# Mutating a nanobody against Donghicola acetolactate synthase

The starting design is a nanobody modelled against the strands and neighbouring loops of acetolactate synthase from Donghicola, of which the sequence shown may be one domain.

Target: MSVVRISVFVALFGAATTAAGQEGAPTVPSGLDLSLQEVILENLPDGKVQARYRYLAPDLADAGYDRVAGDFPALCDQYALPELTGQGHDVAHIILSMSDRPVVFGDSDPEAVQFFEAFSVTDATCVWEAF

Starting nanobody: QVQLVESGGGSAQPGGSLRLSCAVSGSIDRILMLGWFRQAPGKQRELVARIFRGDNPPNYADSVKGRFTISRDNGWNTVYLQSNSLKPEDSAVYYCNVFTRDDDGSGLDEYWGQGTQVTVSS

Numbering runs sequentially along each chain and follows no antibody scheme. The binder's CDR3 lies across the target's strands, with Phe99, Leu108 and Glu110 gathered around target Phe116. CDR1 and CDR2 meet the target's terminal Phe131, while framework residues cover target Glu42 and the loop at Phe105 and Gly106.

All structures and effects here come from computational prediction, with nothing measured in a laboratory. Each mutant is compared with the working design, the best sequence up to that point.

## F99K/S106D

Binder Phe99, which rests against target Arg52, Ile95 and Phe116, becomes lysine, and Ser106, against target Tyr65, becomes aspartate. Predicted affinity falls sharply, and no reliable pose emerges. A positive charge in a largely nonpolar site beside an arginine is a plausible cause, but the two mutations cannot be separated.

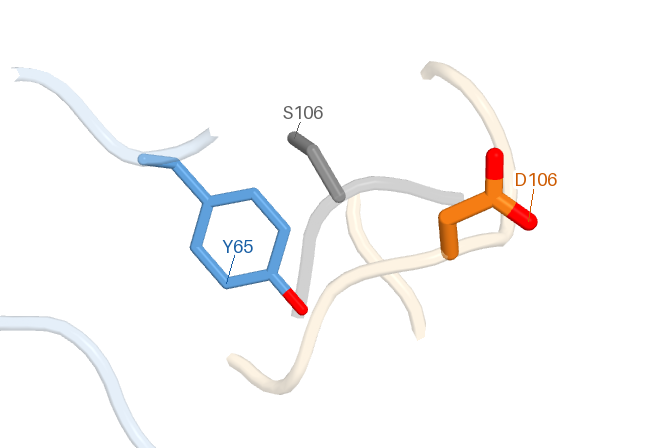
S106D overlaid on the earlier pose near target Tyr65, with the old side chain gray, the new one orange and target residues blue. The close-ups each come from a single predicted structure, whose polar contacts are dashed; only those that persist from model to model count as bonds in the text.

## N59V/F99V/S106F

Valines replace binder Asn59, which touches target Leu44, and Phe99, while phenylalanine replaces Ser106 beside target Tyr65. This mutant is predicted to bind far worse. Its placement is uncertain; valine may be too short to fill the space at 99, though either other mutation could contribute.

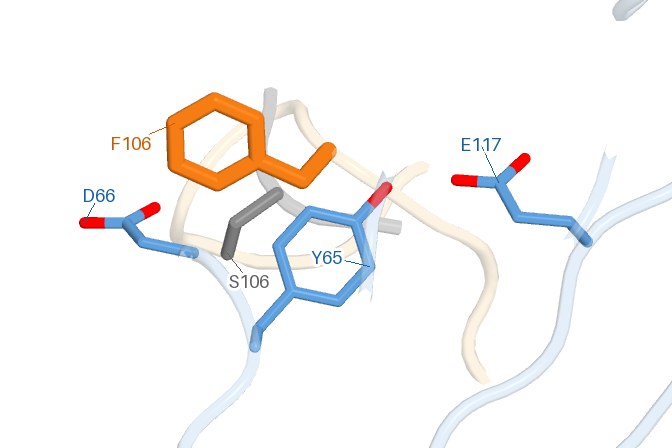
S106F overlaid on the earlier pose, with target Tyr65, Asp66 and Glu117.

## E110S

Binder Glu110 forms a salt bridge with target Arg52 and lies against Phe116. Shortening it to serine is predicted to weaken binding greatly. No dependable structure results, but serine presumably offers neither the reach nor the charge that suits this site.

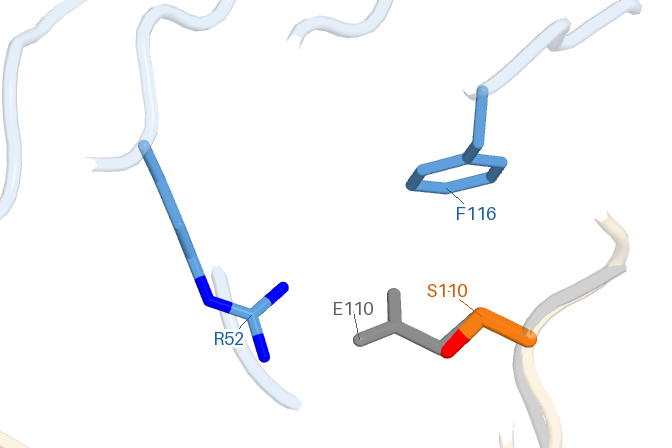
E110S overlaid on the earlier pose, with target Arg52 and Phe116.

## F99L

Leucine keeps binder position 99 hydrophobic but removes the ring that meets target Arg52, Ile95 and Phe116. Computed binding goes down steeply, leaving the pose unresolved. Hydrophobicity alone seems insufficient, and the flat shape of phenylalanine probably matters.

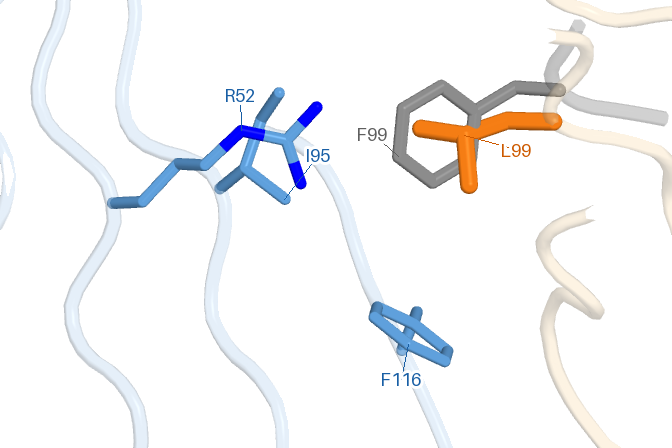
F99L among target Arg52, Ile95 and Phe116.

## F99P/E110Q

Binder Phe99 and Glu110, both touching target Arg52 and Phe116, become proline and glutamine. Predicted affinity drops a long way, with no trustworthy pose. The lost ring, the lost charge or proline's constraint on the backbone could each be responsible.

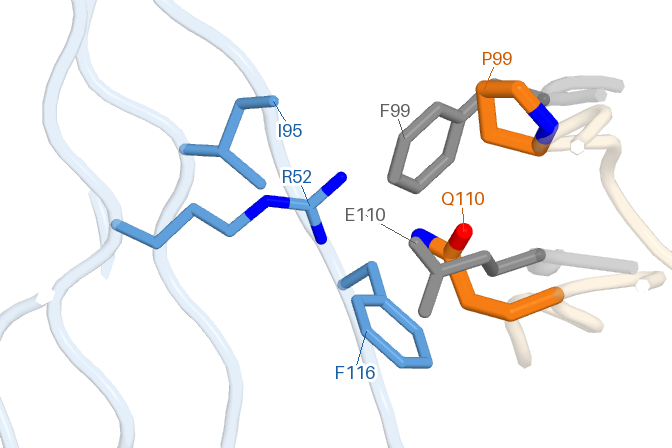
F99P/E110Q overlaid on the earlier pose, with target Arg52, Ile95 and Phe116.

## F52L

In CDR2, leucine replaces Phe52, which leans on target Phe131. Predicted binding is essentially unchanged, and the mutation is not kept. Leu52 only grazes target His93, while binder Asn59 gains contact with target Pro45. This ring appears more dispensable than the one at 99.

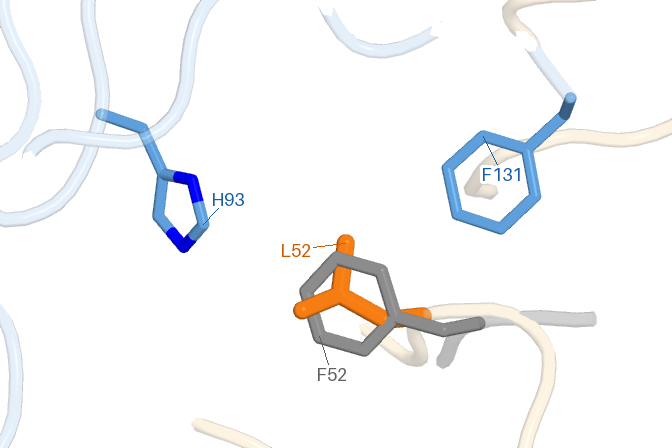
F52L with target His93 and Phe131.

## M33F/R101L/E110Q

Binder Met33, against target Phe131, becomes phenylalanine. Binder Arg101 and Glu110, salt-bridged to target Glu117 and Arg52 respectively, become leucine and glutamine. The combination is predicted to bind much worse and cannot be placed reliably. Removing two charge pairs may explain this, although no single mutation can be blamed.

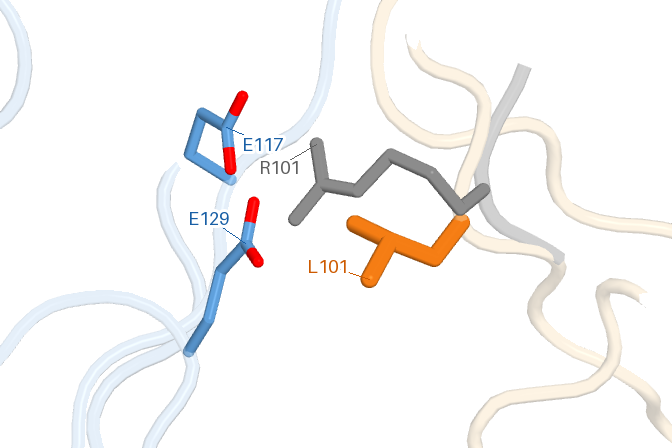
R101L overlaid on the earlier pose, with target Glu117 and Glu129.

## M33L

Binder Met33, next to target Phe131, changes to leucine. Predicted affinity falls. Leu33 still touches that ring and binder Leu32 joins it, so the contacts do not explain the loss.

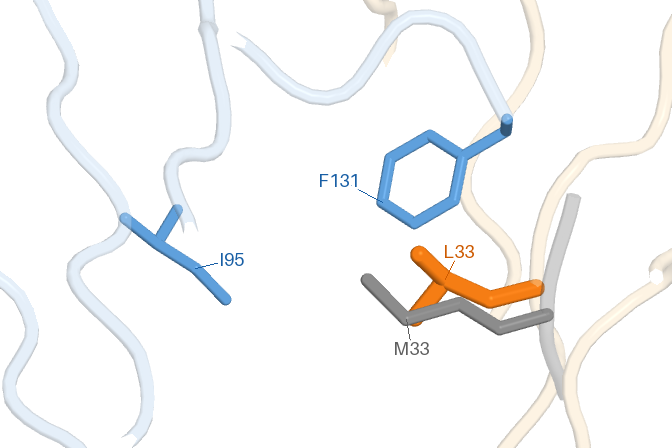
M33L with target Ile95 and Phe131.

## N56W

Binder Asn56, which only brushes target Phe131, becomes tryptophan. Computed binding stays about level, so asparagine remains. The indole settles against target His93, suggesting room for bulk here but little reward for it.

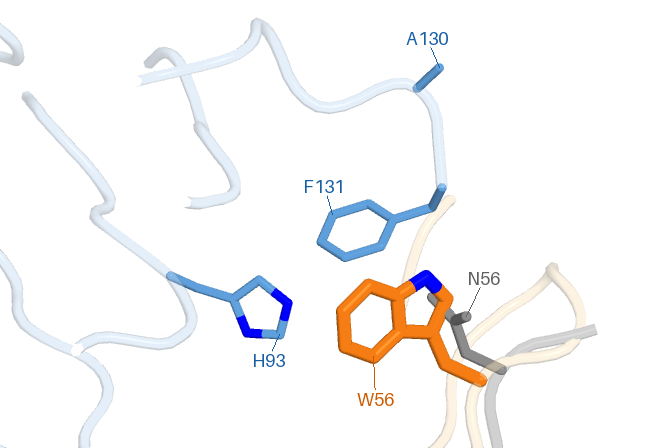
N56W with target His93, Ala130 and Phe131.

## F52I/F99Y/L108R

Isoleucine replaces binder Phe52 at target Phe131, and tyrosine replaces Phe99 at target Arg52, Ile95 and Phe116. Arginine replaces binder Leu108, which lies along target Phe116, Glu117 and Ala118 and shares a backbone hydrogen bond with Phe116. Together they are predicted to weaken binding severely. With no clear pose, one can only infer that polar groups may sit poorly around target Phe116.

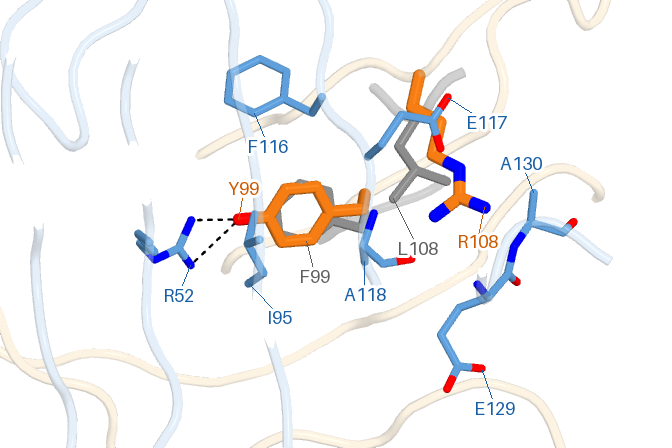
L108R and F99Y with target residues including Arg52, Ile95, Phe116 and Glu117.

## E110F

Phenylalanine takes the place of binder Glu110 beside target Arg52 and Phe116. Predicted affinity plunges, and the binder has no well-defined position. Since a large hydrophobic residue fares as badly as serine, the site probably favors glutamate's charge or shape.

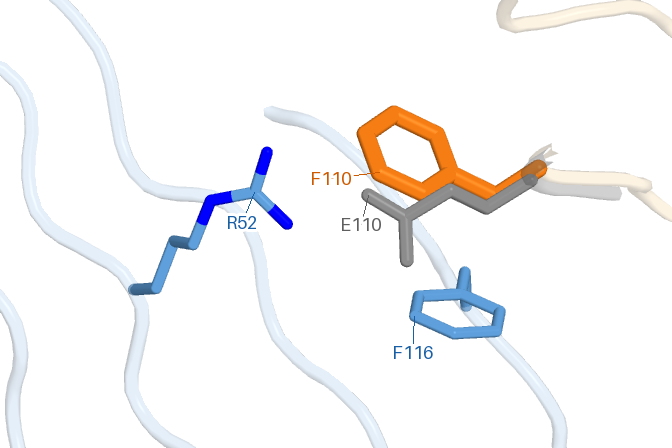
E110F overlaid on the earlier pose, with target Arg52 and Phe116.

## G107F

Binder Gly107, in only glancing contact with target Tyr65, Phe116 and Glu117, becomes phenylalanine. The mutation is predicted to strengthen binding, and this mutant replaces the starting sequence as the working design.

The new ring meets target Tyr65, on a helix, and Phe115, on a strand. It likely covers aromatic surface that glycine, lacking a side chain, leaves open. Elsewhere, binder Leu32 gains contact with target Phe131, and binder Phe37 with target Phe105.

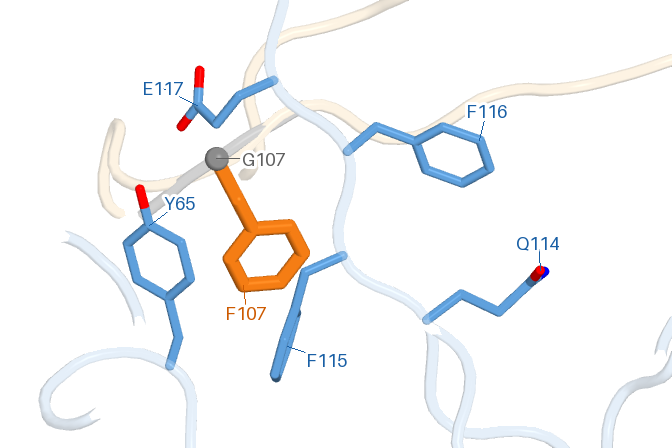
G107F with target Tyr65 and Gln114 through Glu117.

## R50I/D109E

Binder Arg50 forms a salt bridge with target Glu42 and a hydrogen bond to Gln50, while sitting near the like charge of target Arg52. It becomes isoleucine, and binder Asp109, which skims target Phe116, becomes glutamate. Computed binding goes up, and both mutations are carried forward.

Ile50 and Glu109 hardly reach target Gln50 and Phe116, respectively. Binder Phe37 now lies against target Arg52, which loses its salt bridge to binder Glu110, and binder Leu32 loses contact with target Phe131. Relief of repulsion between the arginines is a reasonable explanation, but neither mutation is tested alone.

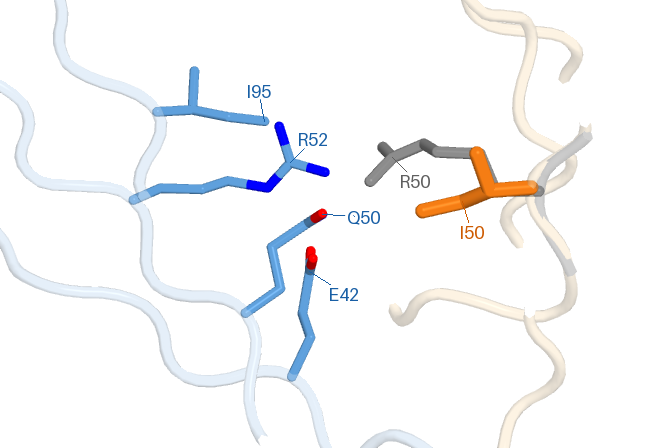
R50I with target Glu42, Gln50, Arg52 and Ile95.

## F52Y/N59I/S106W

Binder Phe52, Asn59 and Ser106 touch target Phe131, Leu44 and Tyr65, respectively, and become tyrosine, isoleucine and tryptophan. Predicted affinity rises, so all three enter the working design.

Each keeps its partner, and Ile59 also reaches target Pro45. Binder Asn56 takes over from Met33 at target Phe131, while binder Phe37 leaves target Phe105. More nonpolar surface at 59 and a broad ring at 106 could both help, though the credit belongs to the set.

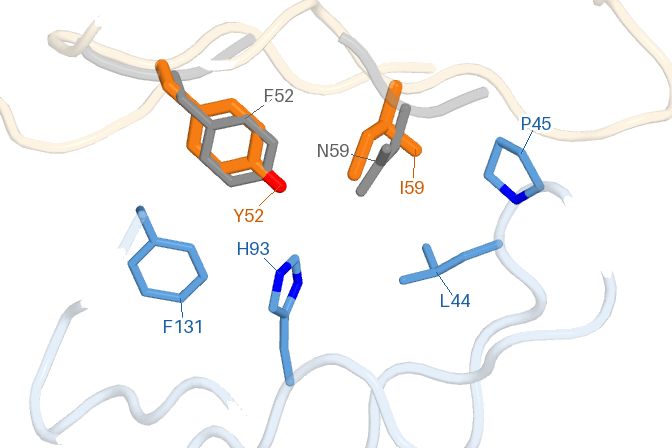
N59I and F52Y with target Leu44, Pro45, His93 and Phe131.

## L32F

Binder Leu32, by now against target Glu129 and Phe131, becomes phenylalanine. The mutant is predicted to bind about equally well and is set aside. The ring adds target Ala118, and binder Phe37 and Lys65 reach target Phe105 and Pro45. However, binder Ile59 loses Pro45 and Arg101 loses its salt bridge to target Glu117, so gains and losses may cancel.

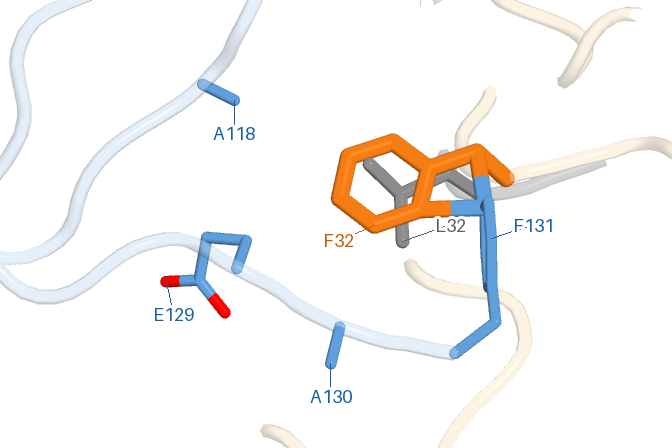
L32F with target Ala118, Glu129, Ala130 and Phe131.

## N56H/L108V

Histidine replaces binder Asn56 at target Phe131, and valine replaces Leu108 along target Phe116 and Glu117. Computed binding drops heavily, without a credible pose. The shorter, β-branched valine may disturb packing and the backbone hydrogen bond. Position 56 accepted tryptophan earlier, but its contacts have since changed, so histidine cannot be ruled out.

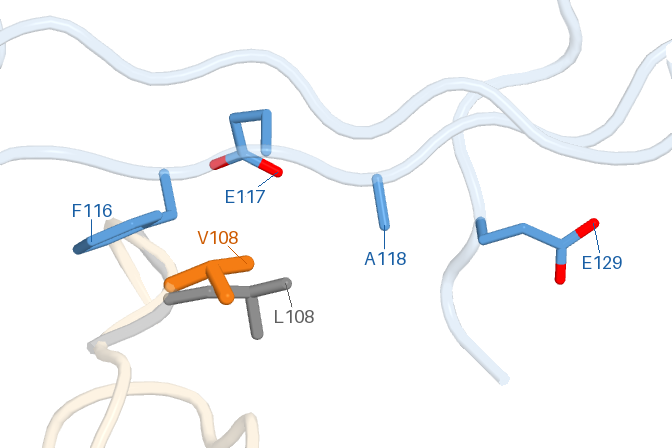
L108V with target Phe116, Glu117, Ala118 and Glu129.

## F107Y

Tyrosine adds a hydroxyl to binder Phe107, which rests on target Tyr65 and Phe115. Predicted affinity holds steady, and phenylalanine stays. Both contacts persist, and binder Phe37 regains target Phe105. The ring common to both residues probably does the work.

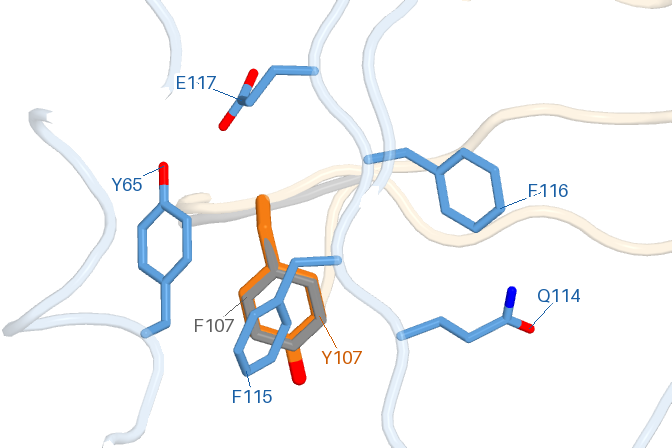
F107Y with target Tyr65 and Gln114 through Glu117.

## E110R

Binder Glu110, still against target Phe116 but no longer salt-bridged, becomes arginine. The charge reversal is predicted to weaken binding drastically. No firm pose is available, but repulsion from nearby target Arg52 or a poor fit of the longer side chain could be the cause.

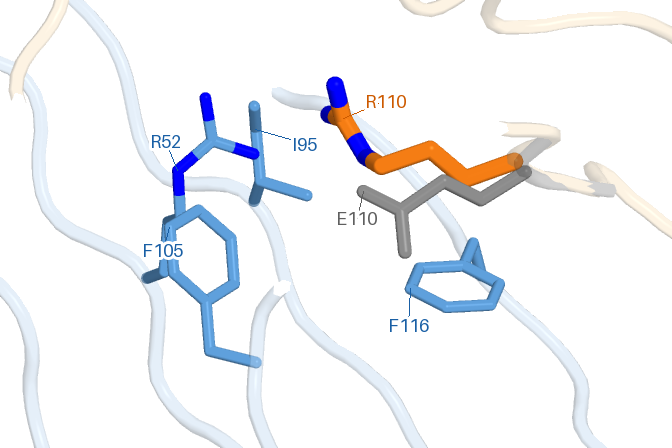
E110R overlaid on the earlier pose, with target Arg52, Ile95, Phe105 and Phe116.

## The final design and the target's preferences

The best design is R50I/F52Y/N59I/S106W/G107F/D109E, which has a confidently modelled interface and is predicted to bind far better than the starting nanobody.

Final nanobody: QVQLVESGGGSAQPGGSLRLSCAVSGSIDRILMLGWFRQAPGKQRELVAIIYRGDNPPIYADSVKGRFTISRDNGWNTVYLQSNSLKPEDSAVYYCNVFTRDDDGWFLEEYWGQGTQVTVSS

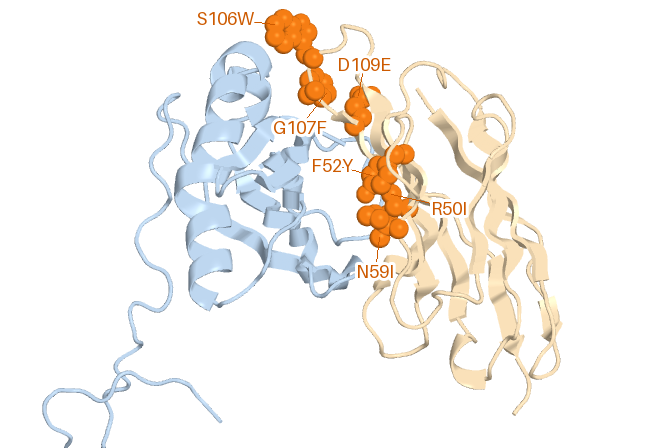
The final complex, with the target pale blue, the binder pale orange and side chains that differ from the start as orange spheres.

The predictions favor a binder that surrounds target Phe116 with phenylalanine at 99, glutamate at 110 and leucine at 108, whose backbone pairs with the target strand. Single mutations support the first two, whereas Leu108 changes only in combinations. Around this core, binder Arg101 pairs with target Glu117 and Glu129, and framework Arg45 and Trp112 hold the target loop at Gly106.

The clearest predicted gain comes from an aromatic ring at binder position 107, facing target Tyr65 and Phe115. Also favored, as groups, are Ile50 with Glu109, and Tyr52 with Ile59 and Trp106. Binder positions 32, 52 and 56 tolerate some variation. The predictions argue against leucine at 33, against exchanging Phe99 even for leucine, and against giving up the acidic side chain at 110, whether for a small, aromatic or positively charged one.